Designing a minibinder against the addiction module toxin RelE

The target is the addiction module toxin RelE from Bacteroidota.

Target sequence: MSYKIETIPVFDKQVKKLSKKHTSFKDDLTELALSLNEVPTQGIPLGNDCYKIRMAITSKGKGKSKGARLITHIYFSGEIIYMLYVFDKSEIENISPKKIKELLSYISR

Starting binder sequence: HMSKMDKKALREYAKLRASTKLVVVNIQIGIYQDDVRENGSKQAAQNTKDLKAYKAKLLAIIAQ

Folding the sequences together gives this model.
């Protein structure tokens, strides 16, 4: 079975912000999203079936460690990958458990 | 050599990839449409037109 990718409005707003700042961001996000079609569970587990994935911002030229972080939630029984949040590591060190809980509240299921 | 089963699997994979690309395309269209509405940007209007043409190609793949 193949996992469908969905987003929430907070994620879309972050994509808007990063796309304005980094010319490569749309393409970088698309490539990561395509890799999730092949491997739904990637990155570091955060609890609540959430994961933190490192991705490069290619136009920055600094690799994944200094690129972006993508927060996913995997709804296994519905076969959906939610892209909850994305942020530039250089602007935000990490994401709090409280923020994760807030992001999850946007999922209607 | 490709069997009928292999061709079906490739078609379904192409549909999945197209649907994934569409997620990002829809976000970008919304961004440019907001820019047109808020700022009257002619470049954003042209970018919207180009992305909608690309979206139509993705939808055609999904429908096959």
């Amino acid at each position: 079975m193949s996992y469908k990718i969905e987003t929430i409005p907070v994620f879309d707003k972050q994509v808007k912000k990063l796309s304005k700042k980094h010319t490569s961001f749309k393409d970088d996000l698309t490539e990561l999203a395509l890799s999730l079609n092949e491997v739904p569970t990637q990155g570091i587990p955060l609890g609540n079936d959430c994961y933190k994935i490192r991705m490069a911002i290619t136009s920055k030229g600094k690799g994944k460690s200094k690129g972006a972080r993508l927060i996913t939630h995997i709804y296994f029984s519905g076969e959906i990958i939610y892209m909850l949040y994305v942020f530039d590591k250089s602007e935000i060190e990490n994401i709090s458990p409280k923020k994760i809980k807030e992001l999850l509240s946007y999922i209607s299921r | 050599h490709m069997s009928k089963m292999d061709k079906k699997a490739l078609r379904e994979y192409a549909k999945l990839r197209a649907s994934t690309k569409l997620v990002v395309v829809n976000i970008q269209i919304g961004i440019y449409q907001d820019d047109v509405r808020e700022n009257g940007s002619k470049q954003a209007a042209q970018n919207t037109k180009d992305l909608k043409a690309y979206k139509a190609k993705l939808l055609a793949i999904i429908a096959q």

Every structure, gain, loss and neutral result here is computed rather than measured.

1. The first design combines p.Tyr13Phe and p.Asp34Gln in the binder's first helix. Tyr13 hydrogen-bonds to target Glu38, while Asp34 only grazes target Lys16. Predicted binding is much weaker than for the starting design, and the binder cannot be placed reliably. Losing either the tyrosine hydroxyl or the negative charge near a lysine could be responsible.

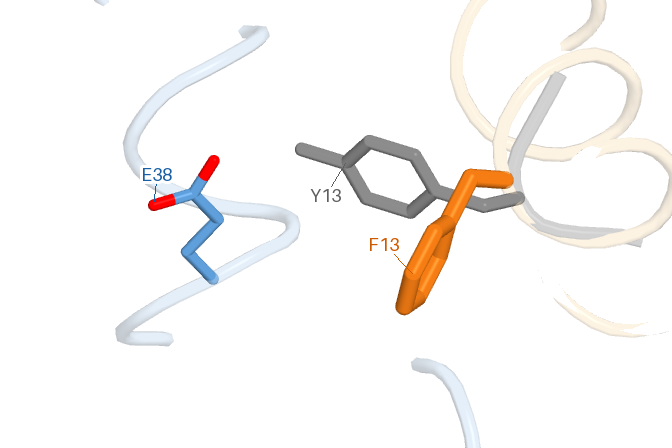
Substitution p.Tyr13Phe near target Glu38, overlaid on the earlier design's pose, with the old side chain gray, the new one orange and target residues blue. Here and below, any dashes link polar atoms that lie close in one sampled model; the discussion ignores those that don't recur across predictions.

2. Again from the starting binder, p.Tyr13Met replaces the partner of target Glu38, and p.Lys52Leu changes a second-helix residue with no lasting target contact. Computed binding goes up sharply, and both substitutions are carried forward. Neither new side chain holds a steady contact, and binder Ile27 loses its packing against target Phe11, so the contacts do not explain the gain. Methionine and leucine might stabilize the binder's own fold, but neither can be credited separately.

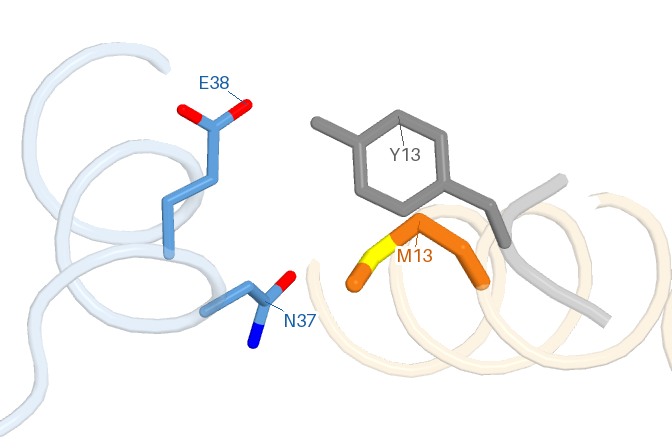
Substitution p.Tyr13Met, with target Asn37 and Glu38.

3. This design pairs p.Thr20Lys with p.Gln28Tyr. Binder Thr20 nestles against target Ala33, Leu34 and Asn37 and hydrogen-bonds to the last, while binder Gln28 rests on target Lys26. Compared with the best design so far, predicted binding is greatly reduced, with no dependable bound arrangement. A long, charged lysine plausibly fits poorly into threonine's snug site, although the tyrosine may contribute.

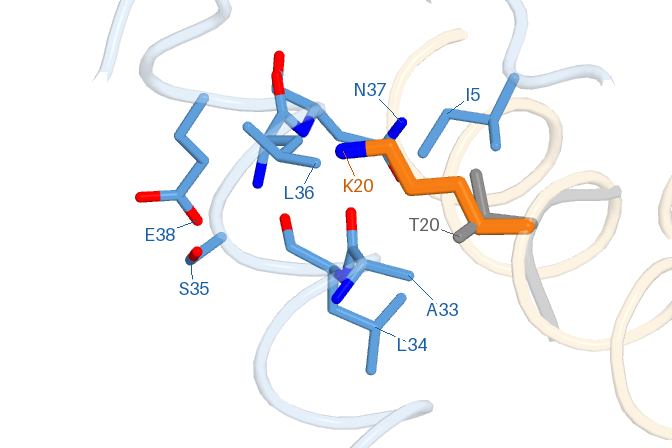
Substitution p.Thr20Lys overlaid on the earlier pose, with target residues including Ala33, Leu34 and Asn37.

4. Next come p.Lys21Met and p.Gln28Leu, at binder positions that touch target Leu34 and Lys26, respectively. The pair is predicted to weaken binding. Leu28 keeps the contact with target Lys26, but Met21 only skims target Thr30 and Leu34. Elsewhere, binder Ile27 regains target Phe11, while binder Leu16 and Val24 lose target Lys4 and Lys26, respectively. The lost packing may outweigh what is gained.

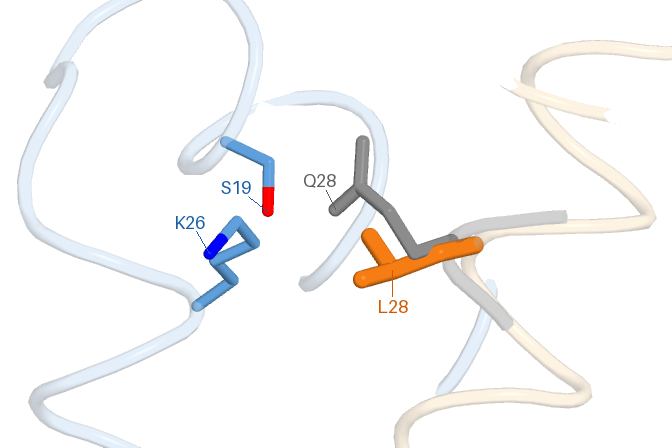
Substitution p.Gln28Leu, with target Ser19 and Lys26.

5. The single substitution p.Arg17Tyr replaces a binder arginine that lies against target Leu34. Computed binding goes down steeply, and no trustworthy complex emerges. Tyrosine's hydroxyl, fixed at the end of a rigid ring, may be hard to accommodate here, but without reliable contacts that remains a guess.

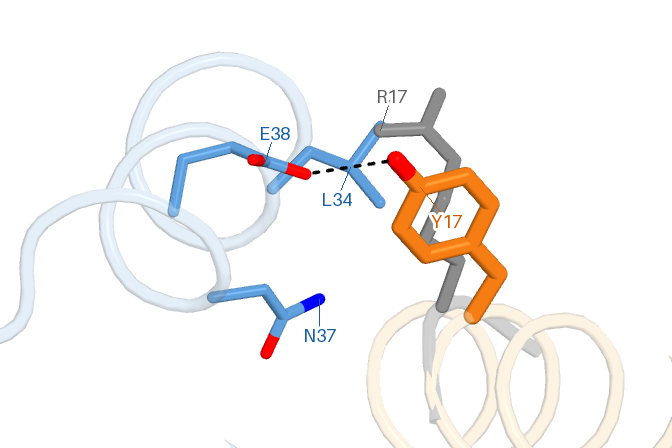
Substitution p.Arg17Tyr, with target Leu34, Asn37 and Glu38.

6. Here p.Met13Leu accompanies p.Leu16Ala. Binder Met13 has no steady partner, whereas Leu16 packs against target Ser2, Lys4 and Asn37. Predicted binding is weaker. Leu13 likewise lacks a partner and Ala16 scarcely reaches target Ser2 and Asn37, although binder Val23 gains packing against target Ile5. The likeliest cause is that alanine's methyl group cannot fill the space leucine leaves.

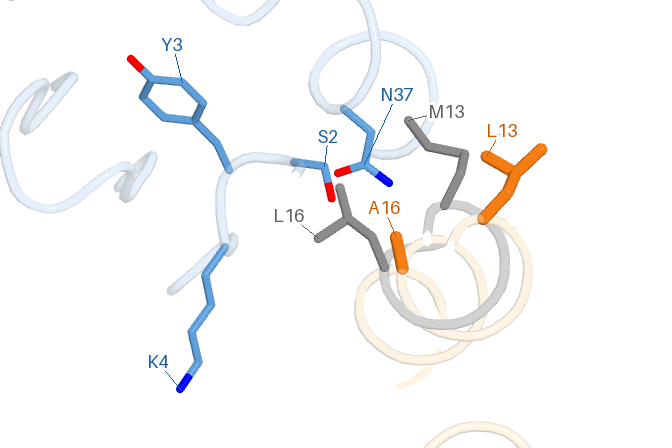
Substitutions p.Leu16Ala and p.Met13Leu, with target Ser2, Tyr3, Lys4 and Asn37.

7. Two aromatic rings enter the binder through p.Arg17Phe and p.Val23Tyr. Arg17 contacts target Leu34, and Val23 brushes Ile5 and Thr7 on a target strand. Predicted binding is far weaker, and the binder's placement becomes uncertain. Tyrosine may crowd the strand where the small valine fits, though this design does not isolate that effect.

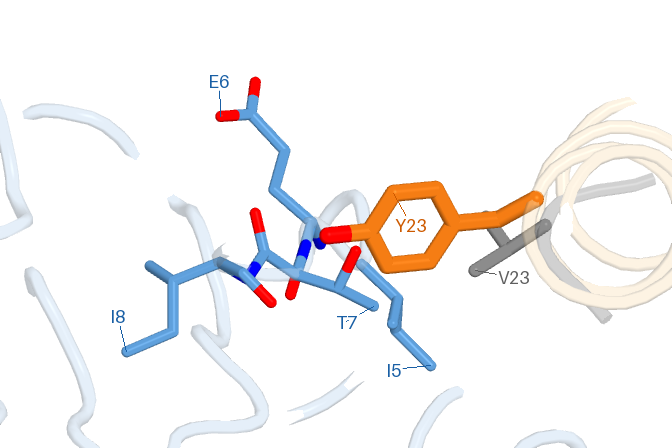
Substitution p.Val23Tyr overlaid on the earlier pose, with target Ile5, Glu6, Thr7 and Ile8.

8. With p.Leu16Lys, a charged side chain replaces the binder leucine lying against target Ser2, Lys4 and Asn37. Computed binding goes down. The new lysine hydrogen-bonds to the backbone of target Tyr3 but packs only against Asn37. Binder Val23 and Ile27 pick up target Ile5 and Phe11, respectively, while binder Val24 loses target Lys26. One hydrogen bond probably does not repay the loss of leucine's packing and the cost of drawing a charge partly out of water.

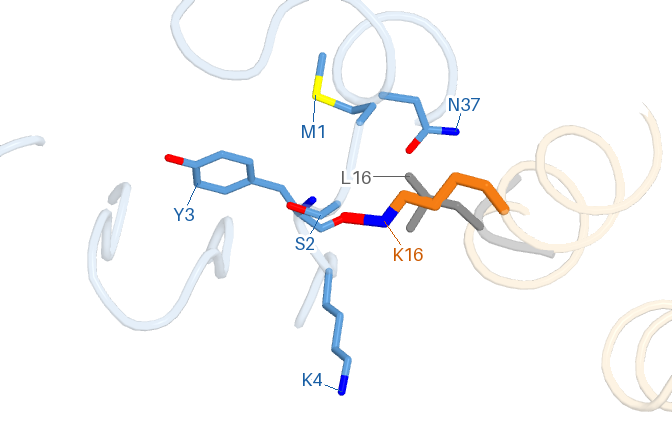
Substitution p.Leu16Lys, with target Met1, Ser2, Tyr3, Lys4 and Asn37.

9. The substitution p.Ile27Arg alters a binder residue that sits against Asp12 and Val15 on a target helix. It is predicted to weaken binding severely, leaving no well-defined complex. Arginine could in principle pair with the aspartate, but this site, bordered by target Phe11 and Val15, seems to need a compact hydrophobic side chain.

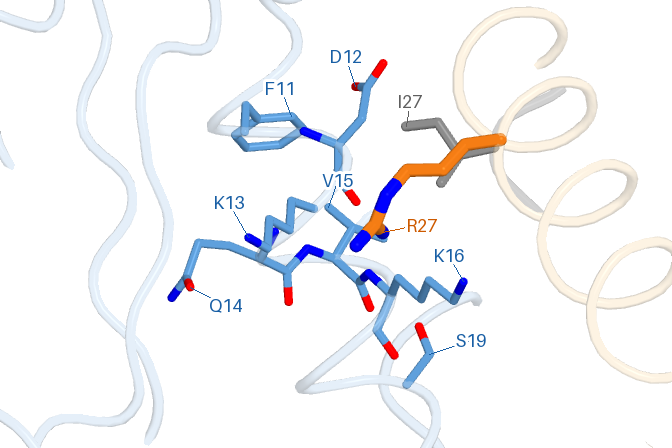
Substitution p.Ile27Arg overlaid on the earlier pose, with target residues including Phe11, Asp12, Val15 and Lys16.

10. This design carries p.Gln28Phe, at a binder glutamine that packs only against target Lys26. Predicted binding is stronger, and this becomes the best design so far. Phe28 spans target Val15, Ser19 and Lys26. Binder Ile27 gains target Phe11 and binder Ile31 gains target Val15, although binder Leu16 and Val24 let go of target Lys4 and Lys26, respectively. The broad ring probably joins the two isoleucines in a continuous hydrophobic patch around target Val15.

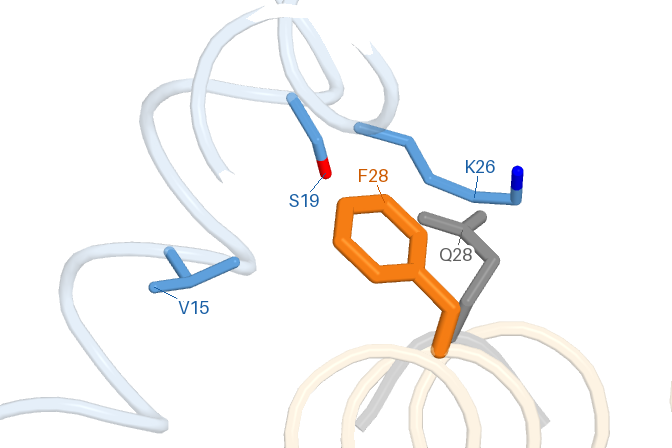
Substitution p.Gln28Phe, with target Val15, Ser19 and Lys26.

11. With Phe28 in place, the binder receives p.Leu16Val and p.Ile31Pro. Leu16 touches target Ser2 and Asn37, and Ile31 touches target Val15 and Lys16. Computed binding goes down by a wide margin. Val16 retains only target Asn37, Pro31 retains only target Lys16, and binder Asp34 loses a salt bridge to that lysine. Both replacements are smaller, and proline, which lacks a backbone amide hydrogen, may also distort the helix.

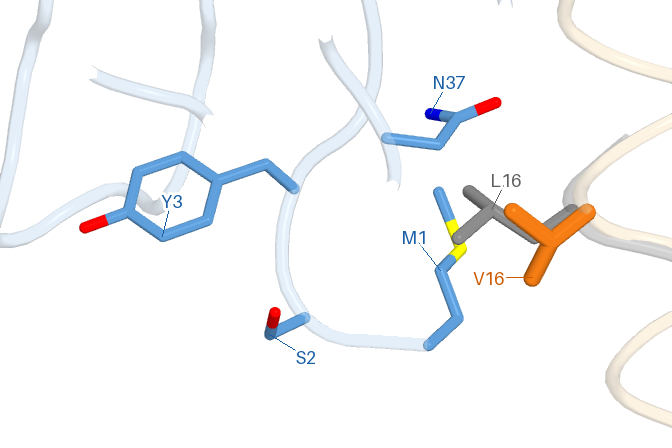
Substitution p.Leu16Val, with target Met1, Ser2, Tyr3 and Asn37.

12. Now p.Met13Tyr is paired with p.Phe28Leu. Binder Met13 lightly touches target Glu38, while Phe28 covers target Val15, Ser19 and Lys26. Predicted binding is much reduced. Tyr13 packs against and hydrogen-bonds to target Glu38, and binder Asp35 gains a salt bridge to target Lys20, but Leu28 reaches only target Lys26. The polar gains apparently cannot replace the ring's packing, though the return of tyrosine may carry its own cost.

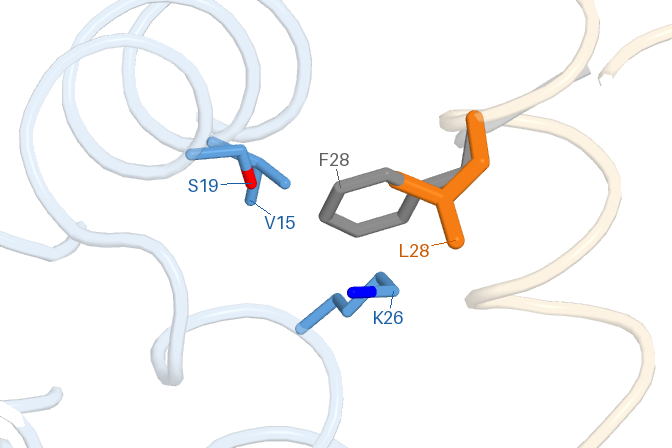
Substitution p.Phe28Leu, with target Val15, Ser19 and Lys26.

13. The substitutions here are p.Leu16Met and p.Leu51Gln. Binder Leu16 rests on target Ser2 and Asn37, while Leu51, in the second helix, has no persistent target contact. Predicted binding is essentially unchanged, and neither substitution is kept. Met16 holds the same two partners, and Gln51 just grazes target Lys26. Methionine is probably close enough to leucine in size and hydrophobicity to stand in for it.

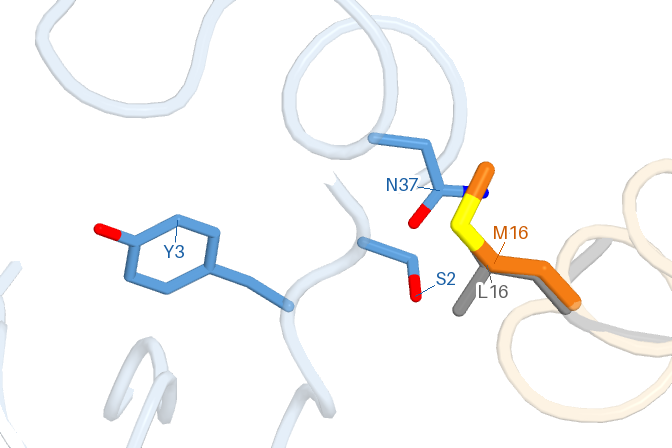
Substitution p.Leu16Met, with target Ser2, Tyr3 and Asn37.

14. On its own, p.Arg17Phe replaces the binder arginine beside target Leu34. Computed binding stays about level, so arginine remains. Phe17 packs against target Leu34 and Asn37 with no evident benefit. This tolerance points toward p.Val23Tyr as the problem in design 7 and the hydroxyl in design 5, but both of those designs lack Phe28, so the comparison is imperfect.

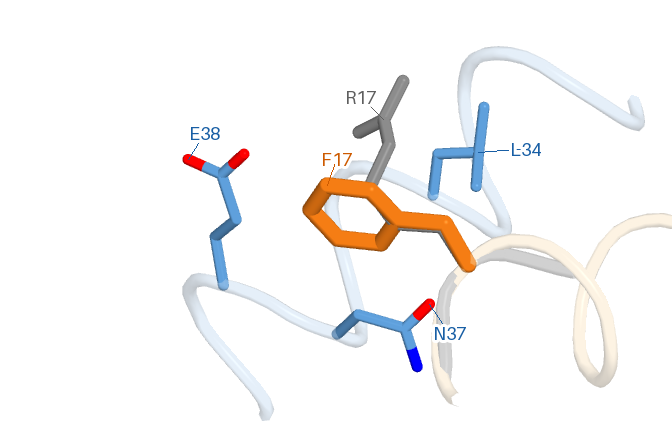
Substitution p.Arg17Phe, with target Leu34, Asn37 and Glu38.

15. Two lysines enter through p.Met13Lys and p.Arg17Lys. Binder Met13 skims target Glu38, and Arg17 leans on target Leu34. Predicted binding is about the same, and the pair is not carried forward. Lys13 forms a salt bridge with target Glu38, while Lys17 preserves the packing against target Leu34. The salt bridge may add little because water solvates charges well at the edge of an interface.

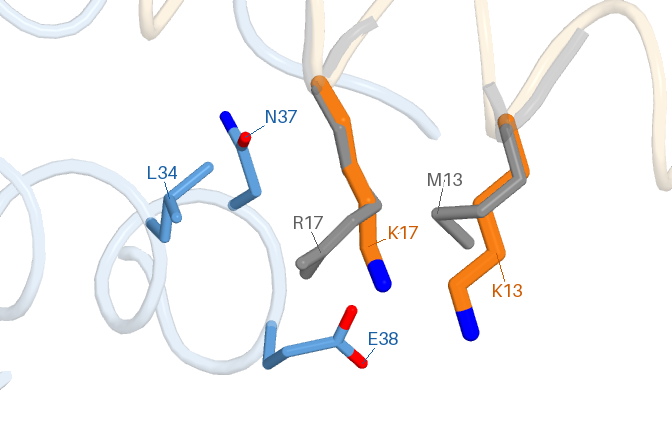
Substitutions p.Arg17Lys and p.Met13Lys, with target Leu34, Asn37 and Glu38.

16. This design joins p.Arg17Tyr to p.Ile27Phe. Binder Arg17 meets target Leu34, and Ile27 fits against target Phe11, Asp12 and Val15. Together they are predicted to weaken binding greatly, and no reliable arrangement is found. Phenylalanine may be too bulky for the isoleucine's site, but p.Arg17Tyr alone is damaging in design 5 and could account for the loss.

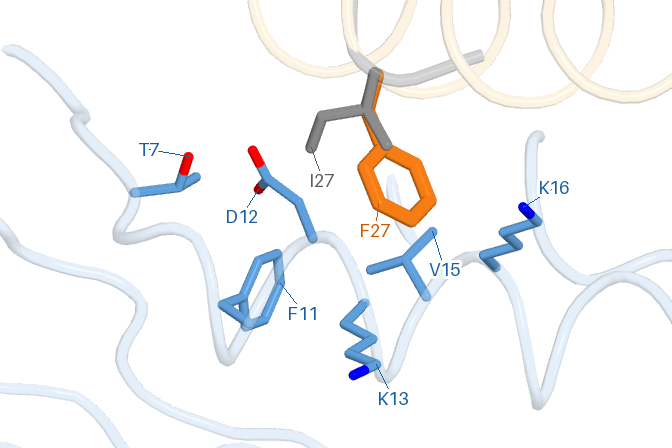
Substitution p.Ile27Phe overlaid on the earlier pose, with target residues including Phe11, Asp12 and Val15.

17. In p.Phe28Asp, a short acidic side chain replaces the binder ring that covers target Val15, Ser19 and Lys26. Computed binding goes down sharply. Asp28 packs against target Lys26 and forms a salt bridge with it, and binder Val24 gains target Lys26 and Thr30. However, position 28 loses its other two partners, and binder Ile31 also loses target Val15. Covering this patch appears to matter more than pairing with the nearby charge.

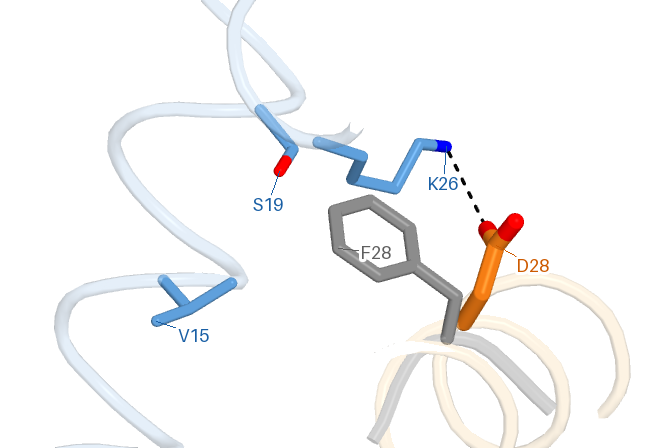
Substitution p.Phe28Asp, with target Val15, Ser19 and Lys26.

The best design overall is design 10, which carries p.Tyr13Met, p.Gln28Phe and p.Lys52Leu. Its predicted binding is much stronger than that of the starting binder, and its interface is modelled with confidence.

Final binder sequence: HMSKMDKKALREMAKLRASTKLVVVNIFIGIYQDDVRENGSKQAAQNTKDLLAYKAKLLAIIAQ

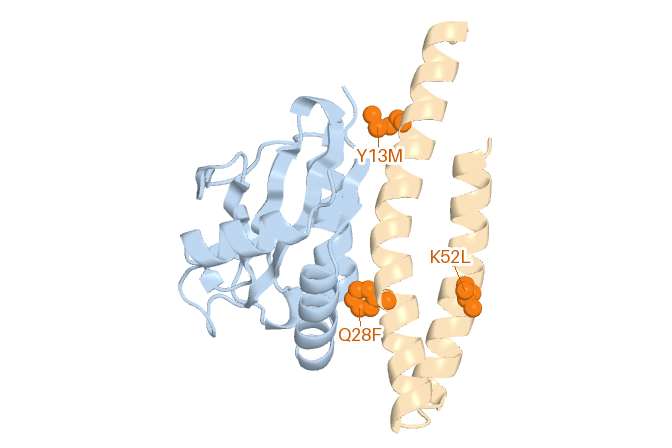
The whole final complex, with the target pale blue, the binder pale orange and the side chains that differ from the start as orange spheres.

The predictions favor a binder that meets RelE with a largely hydrophobic face of its first helix. The clearest preference is for phenylalanine at binder position 28, covering target Val15, Ser19 and Lys26, flanked by binder Ile27 and Ile31. Beside this cluster, binder Asp34 pairs with target Lys16 and binder Val24 touches target Leu29. Farther along, the small binder Thr20 hydrogen-bonds to target Asn37, and binder Lys21 rests on target Leu34. Binder position 16 favors leucine or methionine, while position 17 accepts arginine, lysine or phenylalanine. Binder Met13 and Leu52 are favored as a pair, despite little direct contact.

The predictions argue against lysine at binder position 16, tyrosine at 17, arginine at 27 and aspartate at 28. Evidence from paired substitutions, which is less certain, also disfavors smaller residues at 16, lysine at 20, tyrosine at 23, leucine at 28 and proline at 31. Overall, they favor preserving close nonpolar packing over trading it for a new hydrogen bond or salt bridge.